# A nanobody against a response regulator, side chain by side chain

The target was a DNA-binding response regulator from Alphaproteobacteria, or possibly one domain of it. The binding site spanned a short strand, the neighboring loops and parts of two helices.

Target sequence: MTKANVADAAQPVIRVAVIEDDPAALERISAALEAAPDICVVGTAPNVATGKVLIDCCDFDVLLCDLGLPDGSGMPLIRHAARKAAAIDIMVITIFADQDKVLGSIKAGARGYLLKDERFDSCAESIREVRRGGSPISPVIARQLLKEFQPSEQDADKKGLELLSKRELEVLKLLARGFSFIEIGDILKIGRSTVATYVKNIYQKLEVNSRSEAVFEATSMGVINMPR

Starting nanobody: ELQLVESGGGLVQAGGSLTVSCAASGFTLSIYVMGWSRQAPGKERELVAGIFSNGKTLYADTVKGRFTISRDNAKNTLYLQMNSLKPEDTAMYYCARLIFTDPGSPSSLYWGQGTQVTVSG

Structure prediction before any mutation:
Amino acid sequence: MTKANVADAAQPVIRVAVIEDDPAALERISAALEAAPDICVVGTAPNVATGKVLIDCCDFDVLLCDLGLPDGSGMPLIRHAARKAAAIDIMVITIFADQDKVLGSIKAGARGYLLKDERFDSCAESIREVRRGGSPISPVIARQLLKEFQPSEQDADKKGLELLSKRELEVLKLLARGFSFIEIGDILKIGRSTVATYVKNIYQKLEVNSRSEAVFEATSMGVINMPR
Amino acid sequence: ELQLVESGGGLVQAGGSLTVSCAASGFTLSIYVMGWSRQAPGKERELVAGIFSNGKTLYADTVKGRFTISRDNAKNTLYLQMNSLKPEDTAMYYCARLIFTDPGSPSSLYWGQGTQVTVSG
Repeated sequence: MTKANVADAAQPVIRVAVIEDDPAALERISAALEAAPDICVVGTAPNVATGKVLIDCCDFDVLLCDLGLPDGSGMPLIRHAARKAAAIDIMVITIFADQDKVLGSIKAGARGYLLKDERFDSCAESIREVRRGGSPISPVIARQLLKEFQPSEQDADKKGLELLSKRELEVLKLLARGFSFIEIGDILKIGRSTVATYVKNIYQKLEVNSRSEAVFEATSMGVINMPR
Repeated sequence: ELQLVESGGGLVQAGGSLTVSCAASGFTLSIYVMGWSRQAPGKERELVAGIFSNGKTLYADTVKGRFTISRDNAKNTLYLQMNSLKPEDTAMYYCARLIFTDPGSPSSLYWGQGTQVTVSG
């Protein structure tokens, strides 16, 4: 390799395309992502029309897409990216007001769903998680998903309340609110390893393998309510 | 250090041609969407031309057919060939990594100092 490869050796691993119409939000997302040495923002677009061109004409690994754009919904962009390549991971970053559109984005192929926050501190880690096959979902969005997958208002699902211990239920409620294991430990005054044990037991009892699945299952069974 | 340095501006007669260039250092320009913007006195900055990582280009309607954006990946350099210049093309021309945000964004790669193009006649 040539000696110019000093720059190549520092080259970011995860290439991100961002579709966001608010210049202030775009600046903050870009700053947060470019602060991470393993992530680069290879292109941005402020609307659906230019977003489609961006998707067609750039090589990237992750799409960050807002659902509400000045010339329409971001949904066609999500479908377009999903059709372009199976290896592209799609994350939605949105203000919560568009809950029906969140469900559509899942059907279209989005795998990560984050609420916009003031710092975007979790954005880089969420990108890493989705590249590893995870599905980072804000708890508020996860509740919307769980409402749509309740097949009836029947009383079939009270079993979850009876399965979980009091402490396990406390941990599950904090998981549903999006707290990390460290934060849960601080709140409950227990060690992180103890939290991990509770989470493992919760997953076993609910027959799930992830936070998103646990929150989904618990809400569908009536064990927890998200809006608190 | 990440830098974009524009050069090649100057005074040219209407109908003439000029090429401006932008040398990038500290990053590989070919993986980003790159472009040229311009700002005339008292006017808002406007996008003139862009080039995507796959080589596809776009142009503002006001310059389409007259301007050509290109890059030399070996030299890590972006170009704008301007033909059939008009007095209304007079502006400061900026090389940019196209992030559709304020030039003062945390990405210092959005703009350089610019190069002045002045079209007389």

All structures and binding effects here are computed estimates that only experiments could confirm. Numbering runs sequentially along each chain, without an antibody scheme. Each candidate was made from the best nanobody so far, called the reference, and compared with it.

## CDR2 and the base of CDR3

The first candidate combined F to W at position 52, N to Y at position 54 and R to V at position 97. F52 had rested against target V53, L54 and C57, and N54 had shared a backbone hydrogen bond with that cysteine. R97 had formed a salt bridge with target E34 and bonded to the target's V41 backbone. Carrying these replacements, the nanobody was predicted to be a far weaker binder than the reference. No reliable pose emerged. Crowding in CDR2 and loss of the charge pair were both plausible causes.

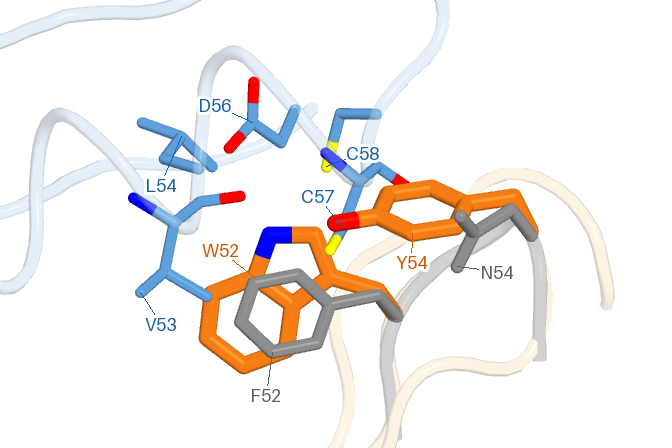
F to W at position 52 and N to Y at position 54, overlaid on the earlier pose, with old side chains gray, new ones orange and target V53, L54 and C57 blue. These views use one predicted model apiece and draw its polar contacts as dashes; the discussion ignores those that don't recur across predictions.

Next came S to L at position 53, where serine had hydrogen-bonded to the target backbone at C57 and D59. If tested, this candidate would be expected to come out far behind the reference. It could not be placed with confidence. Leucine has no hydroxyl and was probably too bulky to sit so close to the target's main chain.

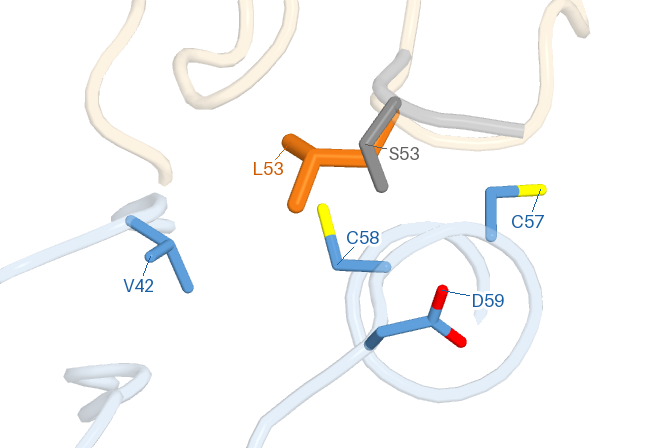
S to L at position 53, overlaid on the earlier pose near target C57, C58 and D59.

## CDR3 beside the target's strand

The replacement L to S at position 98 changed a residue that had only grazed target T44. This nanobody outperformed the reference by a wide margin in predicted binding, and S98 was carried forward. The serine made only light contact with target G43 and T44, while the pose shifted and binder R97 lost its bond to the target's V41 backbone. These contacts did not explain the gain, though a smaller side chain may have let the loop settle better.

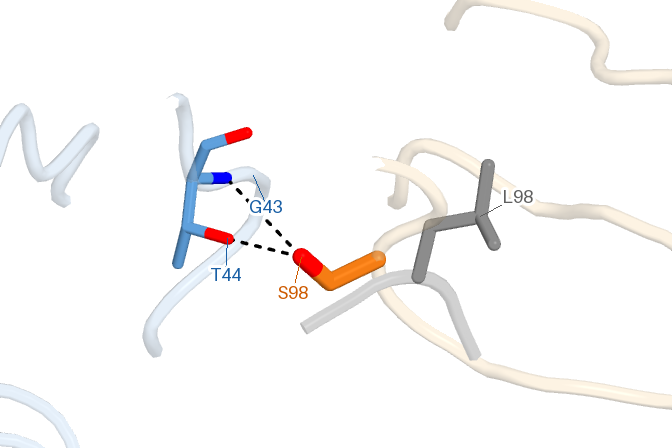
L to S at position 98, beside target G43 and T44.

Another candidate paired T to L at position 101 with S to P at position 107. T101 had brushed target T44, and S107 had lightly touched target E27 and S30. Modelled affinity after these replacements stood above that of the reference, and both were kept. L101 packed against target T50 and P107 had no lasting contact, while binder F100 lost contact with target A45. The leucine's nonpolar packing may have helped, but so might a loop stiffened by proline.

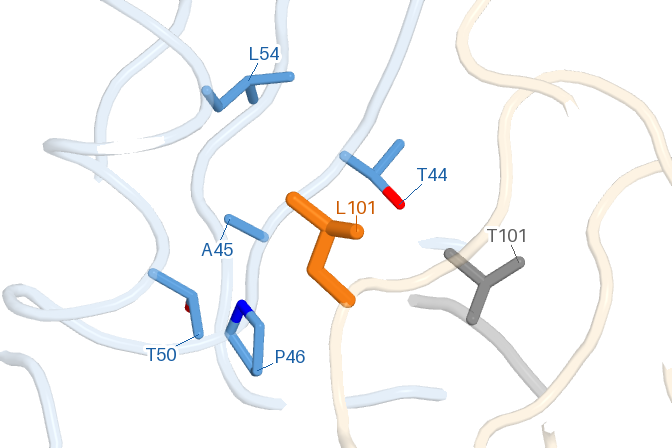
T to L at position 101 near target T44, P46 and T50, with the old binder overlaid on the new pose.

## CDR2 and CDR3 against the target's loops

With S to V at position 53, the hydroxyl that had bonded to the backbone of target C57 and D59 was removed. Carrying valine, the nanobody was predicted to be a weaker binder than the reference. The pose moved and the valine lay against target V41, while binder I31 and S98 lost their packing on target V42 and V41, respectively. The hydroxyl had probably helped hold CDR2 in place.

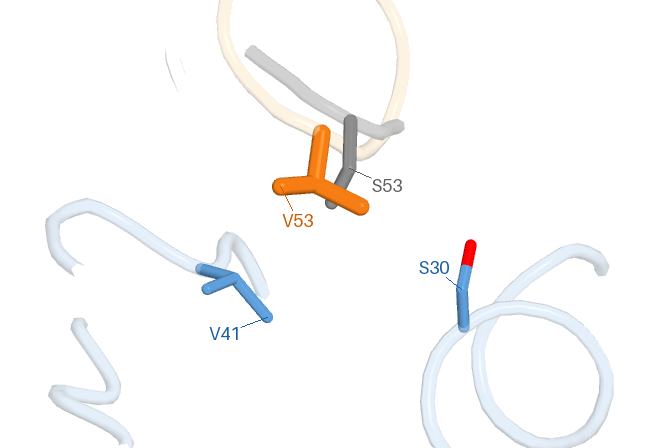
S to V at position 53 near target S30 and V41, with the old binder overlaid on the new pose.

The next pair was F to R at position 100 and L to T at position 101. F100 had lain against target L26 and P46, and L101 against target T50. In a test, this pair would be expected to finish far behind the reference. No dependable pose was found. Losing adjacent hydrophobic side chains may have cost packing, but their effects could not be separated.

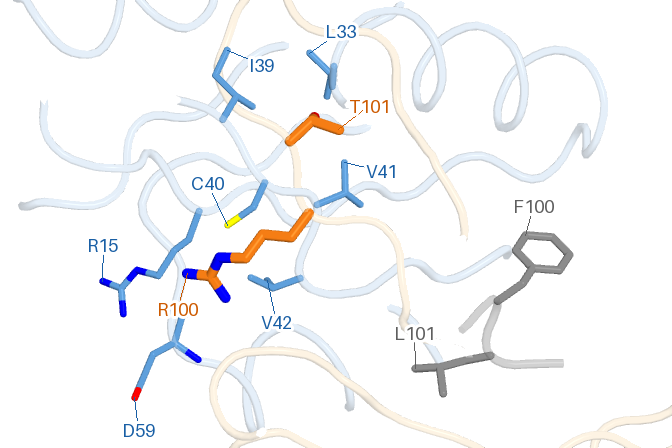
F to R at position 100 and L to T at position 101, overlaid on the earlier pose with target C40, V41 and V42.

S to Y at position 53 came together with S to W at position 98. Both serines had bonded to target backbone, S53 at C57 and D59, and S98, in this reference, at V41. The candidate fell far short of the reference in computed binding. Its placement was uncertain, and large rings probably did not fit where small hydroxyls had approached the main chain.

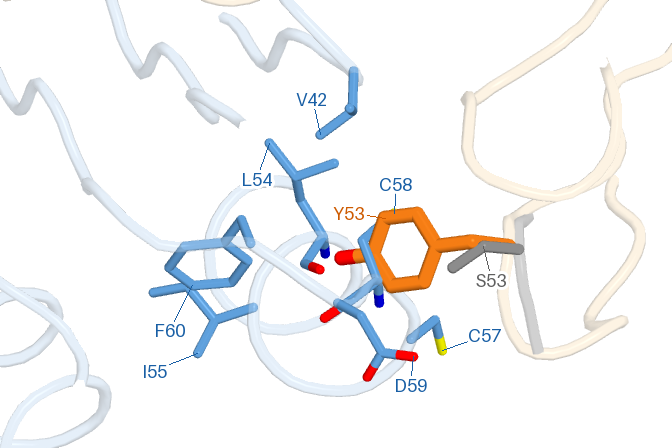
S to Y at position 53, overlaid on the earlier pose near target C57, C58 and D59.

F to S at position 52 was combined with L to D at position 101. F52 had covered target V53, L54, C57 and C58, while L101 had met target T50. Predicted affinity stood far below that of the reference. There was no trustworthy pose to inspect, but either replacement could have removed useful nonpolar surface, and aspartate added negative charge near an acidic site.

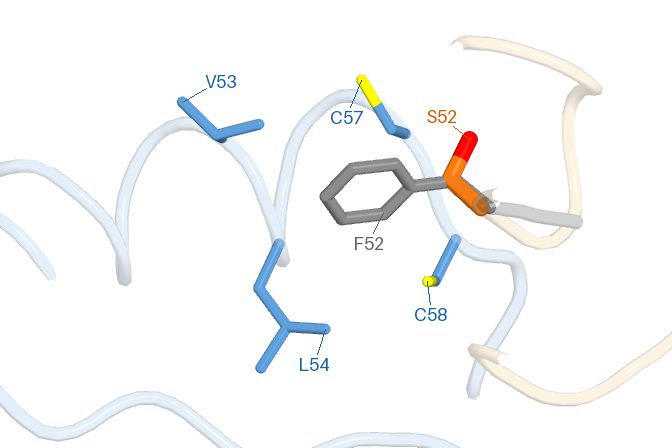
F to S at position 52, overlaid on the earlier pose beside target V53, L54, C57 and C58.

## Backbone contacts in CDR1 and CDR2

V to P at position 33 altered a residue that had made a backbone hydrogen bond with target V42 and packed against G43. Carrying proline, the nanobody was modelled as a far weaker binder than the reference. P33 touched target V42 without that bond, probably because proline has no amide hydrogen to donate. Binder I31 and Y32 also lost some packing, and binder N54 lost its backbone bond to target C57.

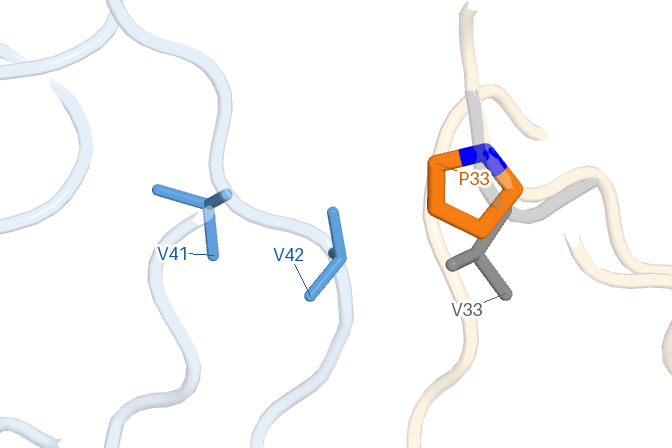
V to P at position 33 near target V41 and V42, with the old binder overlaid on the new pose.

Then came N to V at position 54 with L to S at position 109. N54 had paired with the backbone of target C57, and L109 had leaned on target L26. If tested, this candidate would be expected to trail the reference by a long way. The valine still touched target C57 but lacked the bond, S109 had no stable partner, and binder S98 let go of target V41. Lost hydrogen bonds and lost packing may both have contributed.

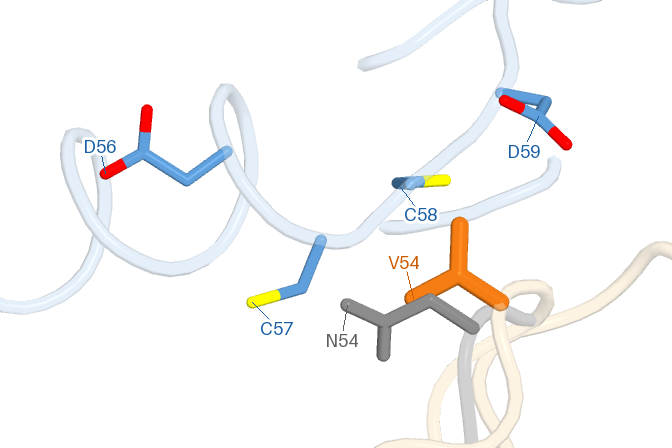
N to V at position 54, beside target D56, C57, C58 and D59.

V to P at position 33 was also tried with S to N at position 98. The old residues had bonded to the target backbone at V42 and V41, respectively. This nanobody greatly underperformed the reference in predicted binding. N98 hydrogen-bonded to target T44, and P33 packed against target V42, G43 and C58. The backbone bonds from binder positions 33 and 54 again disappeared, and the new contacts apparently could not compensate.

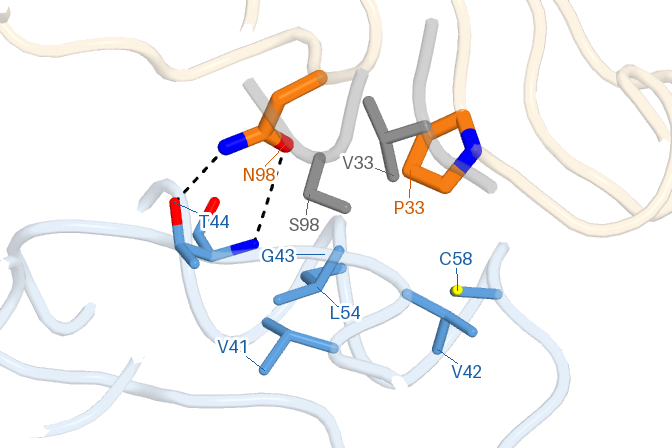
V to P at position 33 and S to N at position 98, with target V41, V42, T44 and C58.

## Around the target's acidic loops

One candidate combined S to T at position 53, F to R at position 100 and L to T at position 101. S53 had bonded to target C57 and D59, F100 had contacted target L26 and P46, and L101 had touched target T50. Computed affinity stood far below that of the reference. No convincing pose emerged, echoing the earlier candidate with the same CDR3 pair.

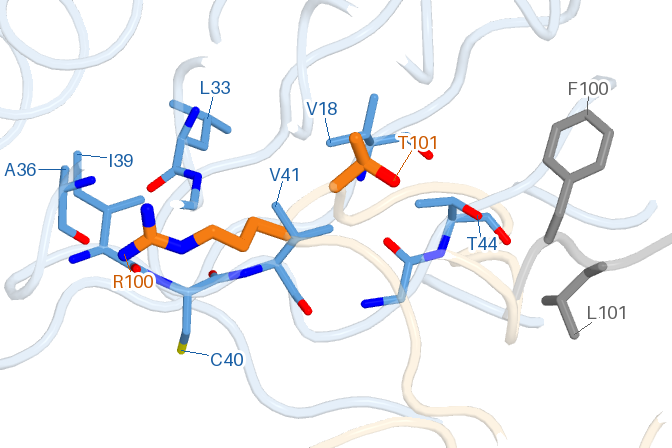
F to R at position 100 and L to T at position 101, overlaid on the earlier pose with target E34, V41 and T44.

A related candidate combined S to T at position 53, F to R at position 100 and P to S at position 107. S53 and F100 had the contacts just described, and P107 had no persistent ones. Carrying this set, the nanobody was predicted to be a stronger binder than the reference, and it became the new reference.

T53 bonded to the backbone of target D59 and packed against C58. R100 retained the packing on target L26 and P46 and added a bond to the D21 backbone, while S107 grazed target L26. Arginine's long nonpolar stem and polar tip may have suited this spot, although no replacement was isolated. Both unsuccessful R100 candidates had carried T101 and P107, suggesting that L101, S107 or both mattered.

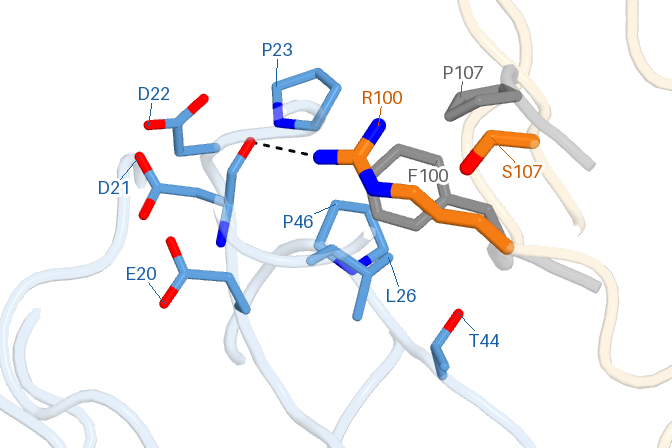
F to R at position 100 and P to S at position 107, with target D21, L26 and P46.

## The helix faces and the strand between them

The next set was Y to F at position 32, F to P at position 52 and L to F at position 109. Y32 had lain along target C40, V41 and V42, and F52 over target V53, L54, C57 and C58. L109 had by now settled against target E27, S30, A31 and E34. If tested, this set would be expected to land far behind the reference. F32 kept its partners, but P52 reached only target C57, and F109 lost target E34. Reduced packing at position 52 was a plausible cause, despite contacts gained elsewhere.

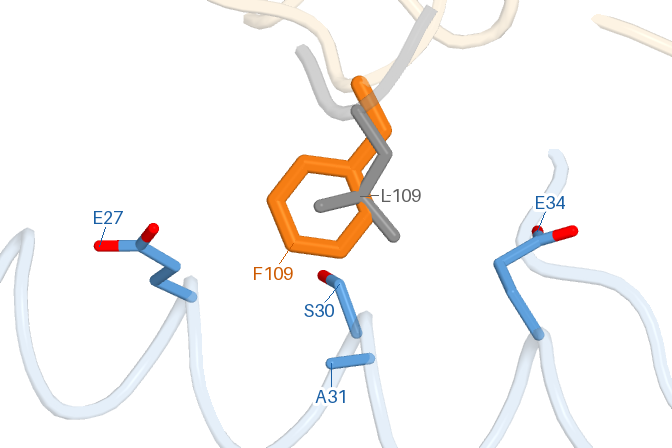
L to F at position 109, beside target E27, S30, A31 and E34.

V to T at position 33 accompanied T to S at position 53 and R to K at position 97. V33 had engaged target V42 and G43, T53 target C58 and D59, and R97 target E34. The candidate greatly underperformed the reference in modelled binding. T33 and S53 still bonded to the target backbone, but CDR2 lost packing on target C58, and K97 scarcely reached target E34. The shorter lysine kept the charge without the salt bridge, which may explain part of the drop.

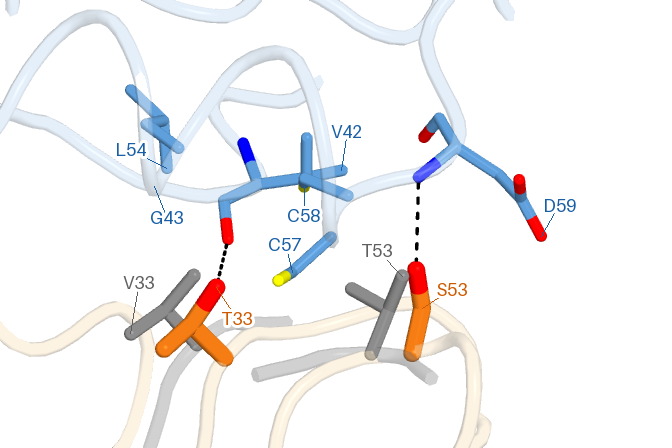
V to T at position 33 and T to S at position 53, with target V42, C58 and D59.

S to L at position 98 was paired with I to R at position 99. S98 had bonded to the backbone of target V41, while I99 had only skimmed target T44. Predicted affinity stood far below that of the reference. The pose was unresolved. The result agreed with the earlier preference for serine over leucine at position 98, though arginine's share remained unknown.

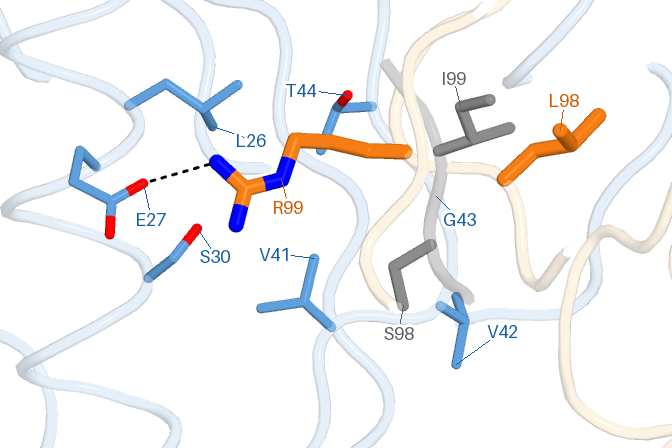
S to L at position 98 and I to R at position 99, overlaid on the earlier pose near target L26, V41 and T44.

Y to K at position 110 replaced a ring that had rested on target E34. Carrying lysine, the nanobody was predicted to be a weaker binder than the reference. K110 formed no lasting contact, and binder Y32 lost its packing on target V42. A flat ring apparently served better here than a flexible positive side chain, even beside a glutamate.

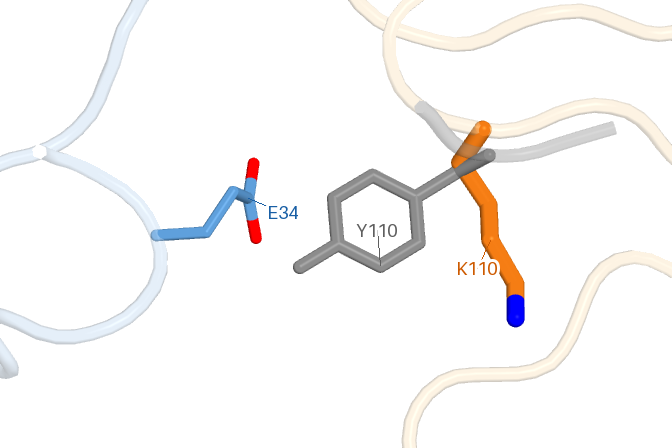
Y to K at position 110, beside target E34.

## The whole interface

The best design overall carried S to T at position 53, L to S at position 98, F to R at position 100 and T to L at position 101. It was predicted to bind far better than the starting nanobody, with a confidently modelled interface.

Final sequence: ELQLVESGGGLVQAGGSLTVSCAASGFTLSIYVMGWSRQAPGKERELVAGIFTNGKTLYADTVKGRFTISRDNAKNTLYLQMNSLKPEDTAMYYCARSIRLDPGSPSSLYWGQGTQVTVSG

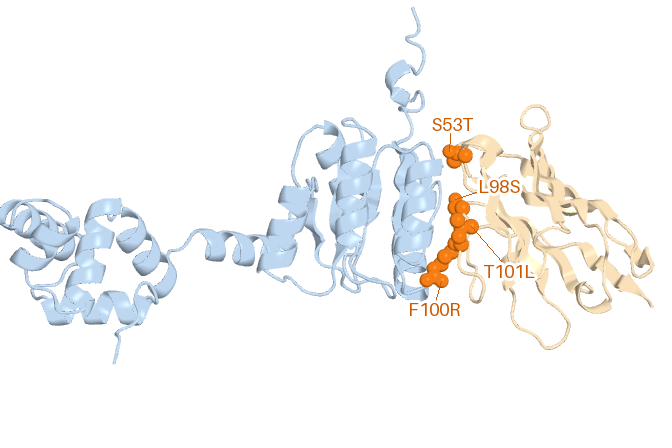
The whole final complex, with the target pale blue, the binder pale orange and side chains that differ from the start as orange spheres.

The predictions favored a binder that hydrogen-bonded to this target's exposed backbone. That meant main-chain pairing from binder V33 and N54, and small hydroxyl side chains nearby: serine or threonine at position 53 and serine at 98. Around these, they favored aromatic packing from binder Y32, F52 and Y110, leucine at 109 against the helix, and arginine at 97 reaching target E34. Position 100 accepted phenylalanine, or arginine when accompanied by L101 and S107, although L101 was not among the final model's main contacts.

The predictions argued against proline at position 33, nonpolar or bulky residues at 53 and 98, and lysine at 110. With less certainty, because those replacements came in groups, they also discouraged giving up binder F52, N54, R97, L101 or L109.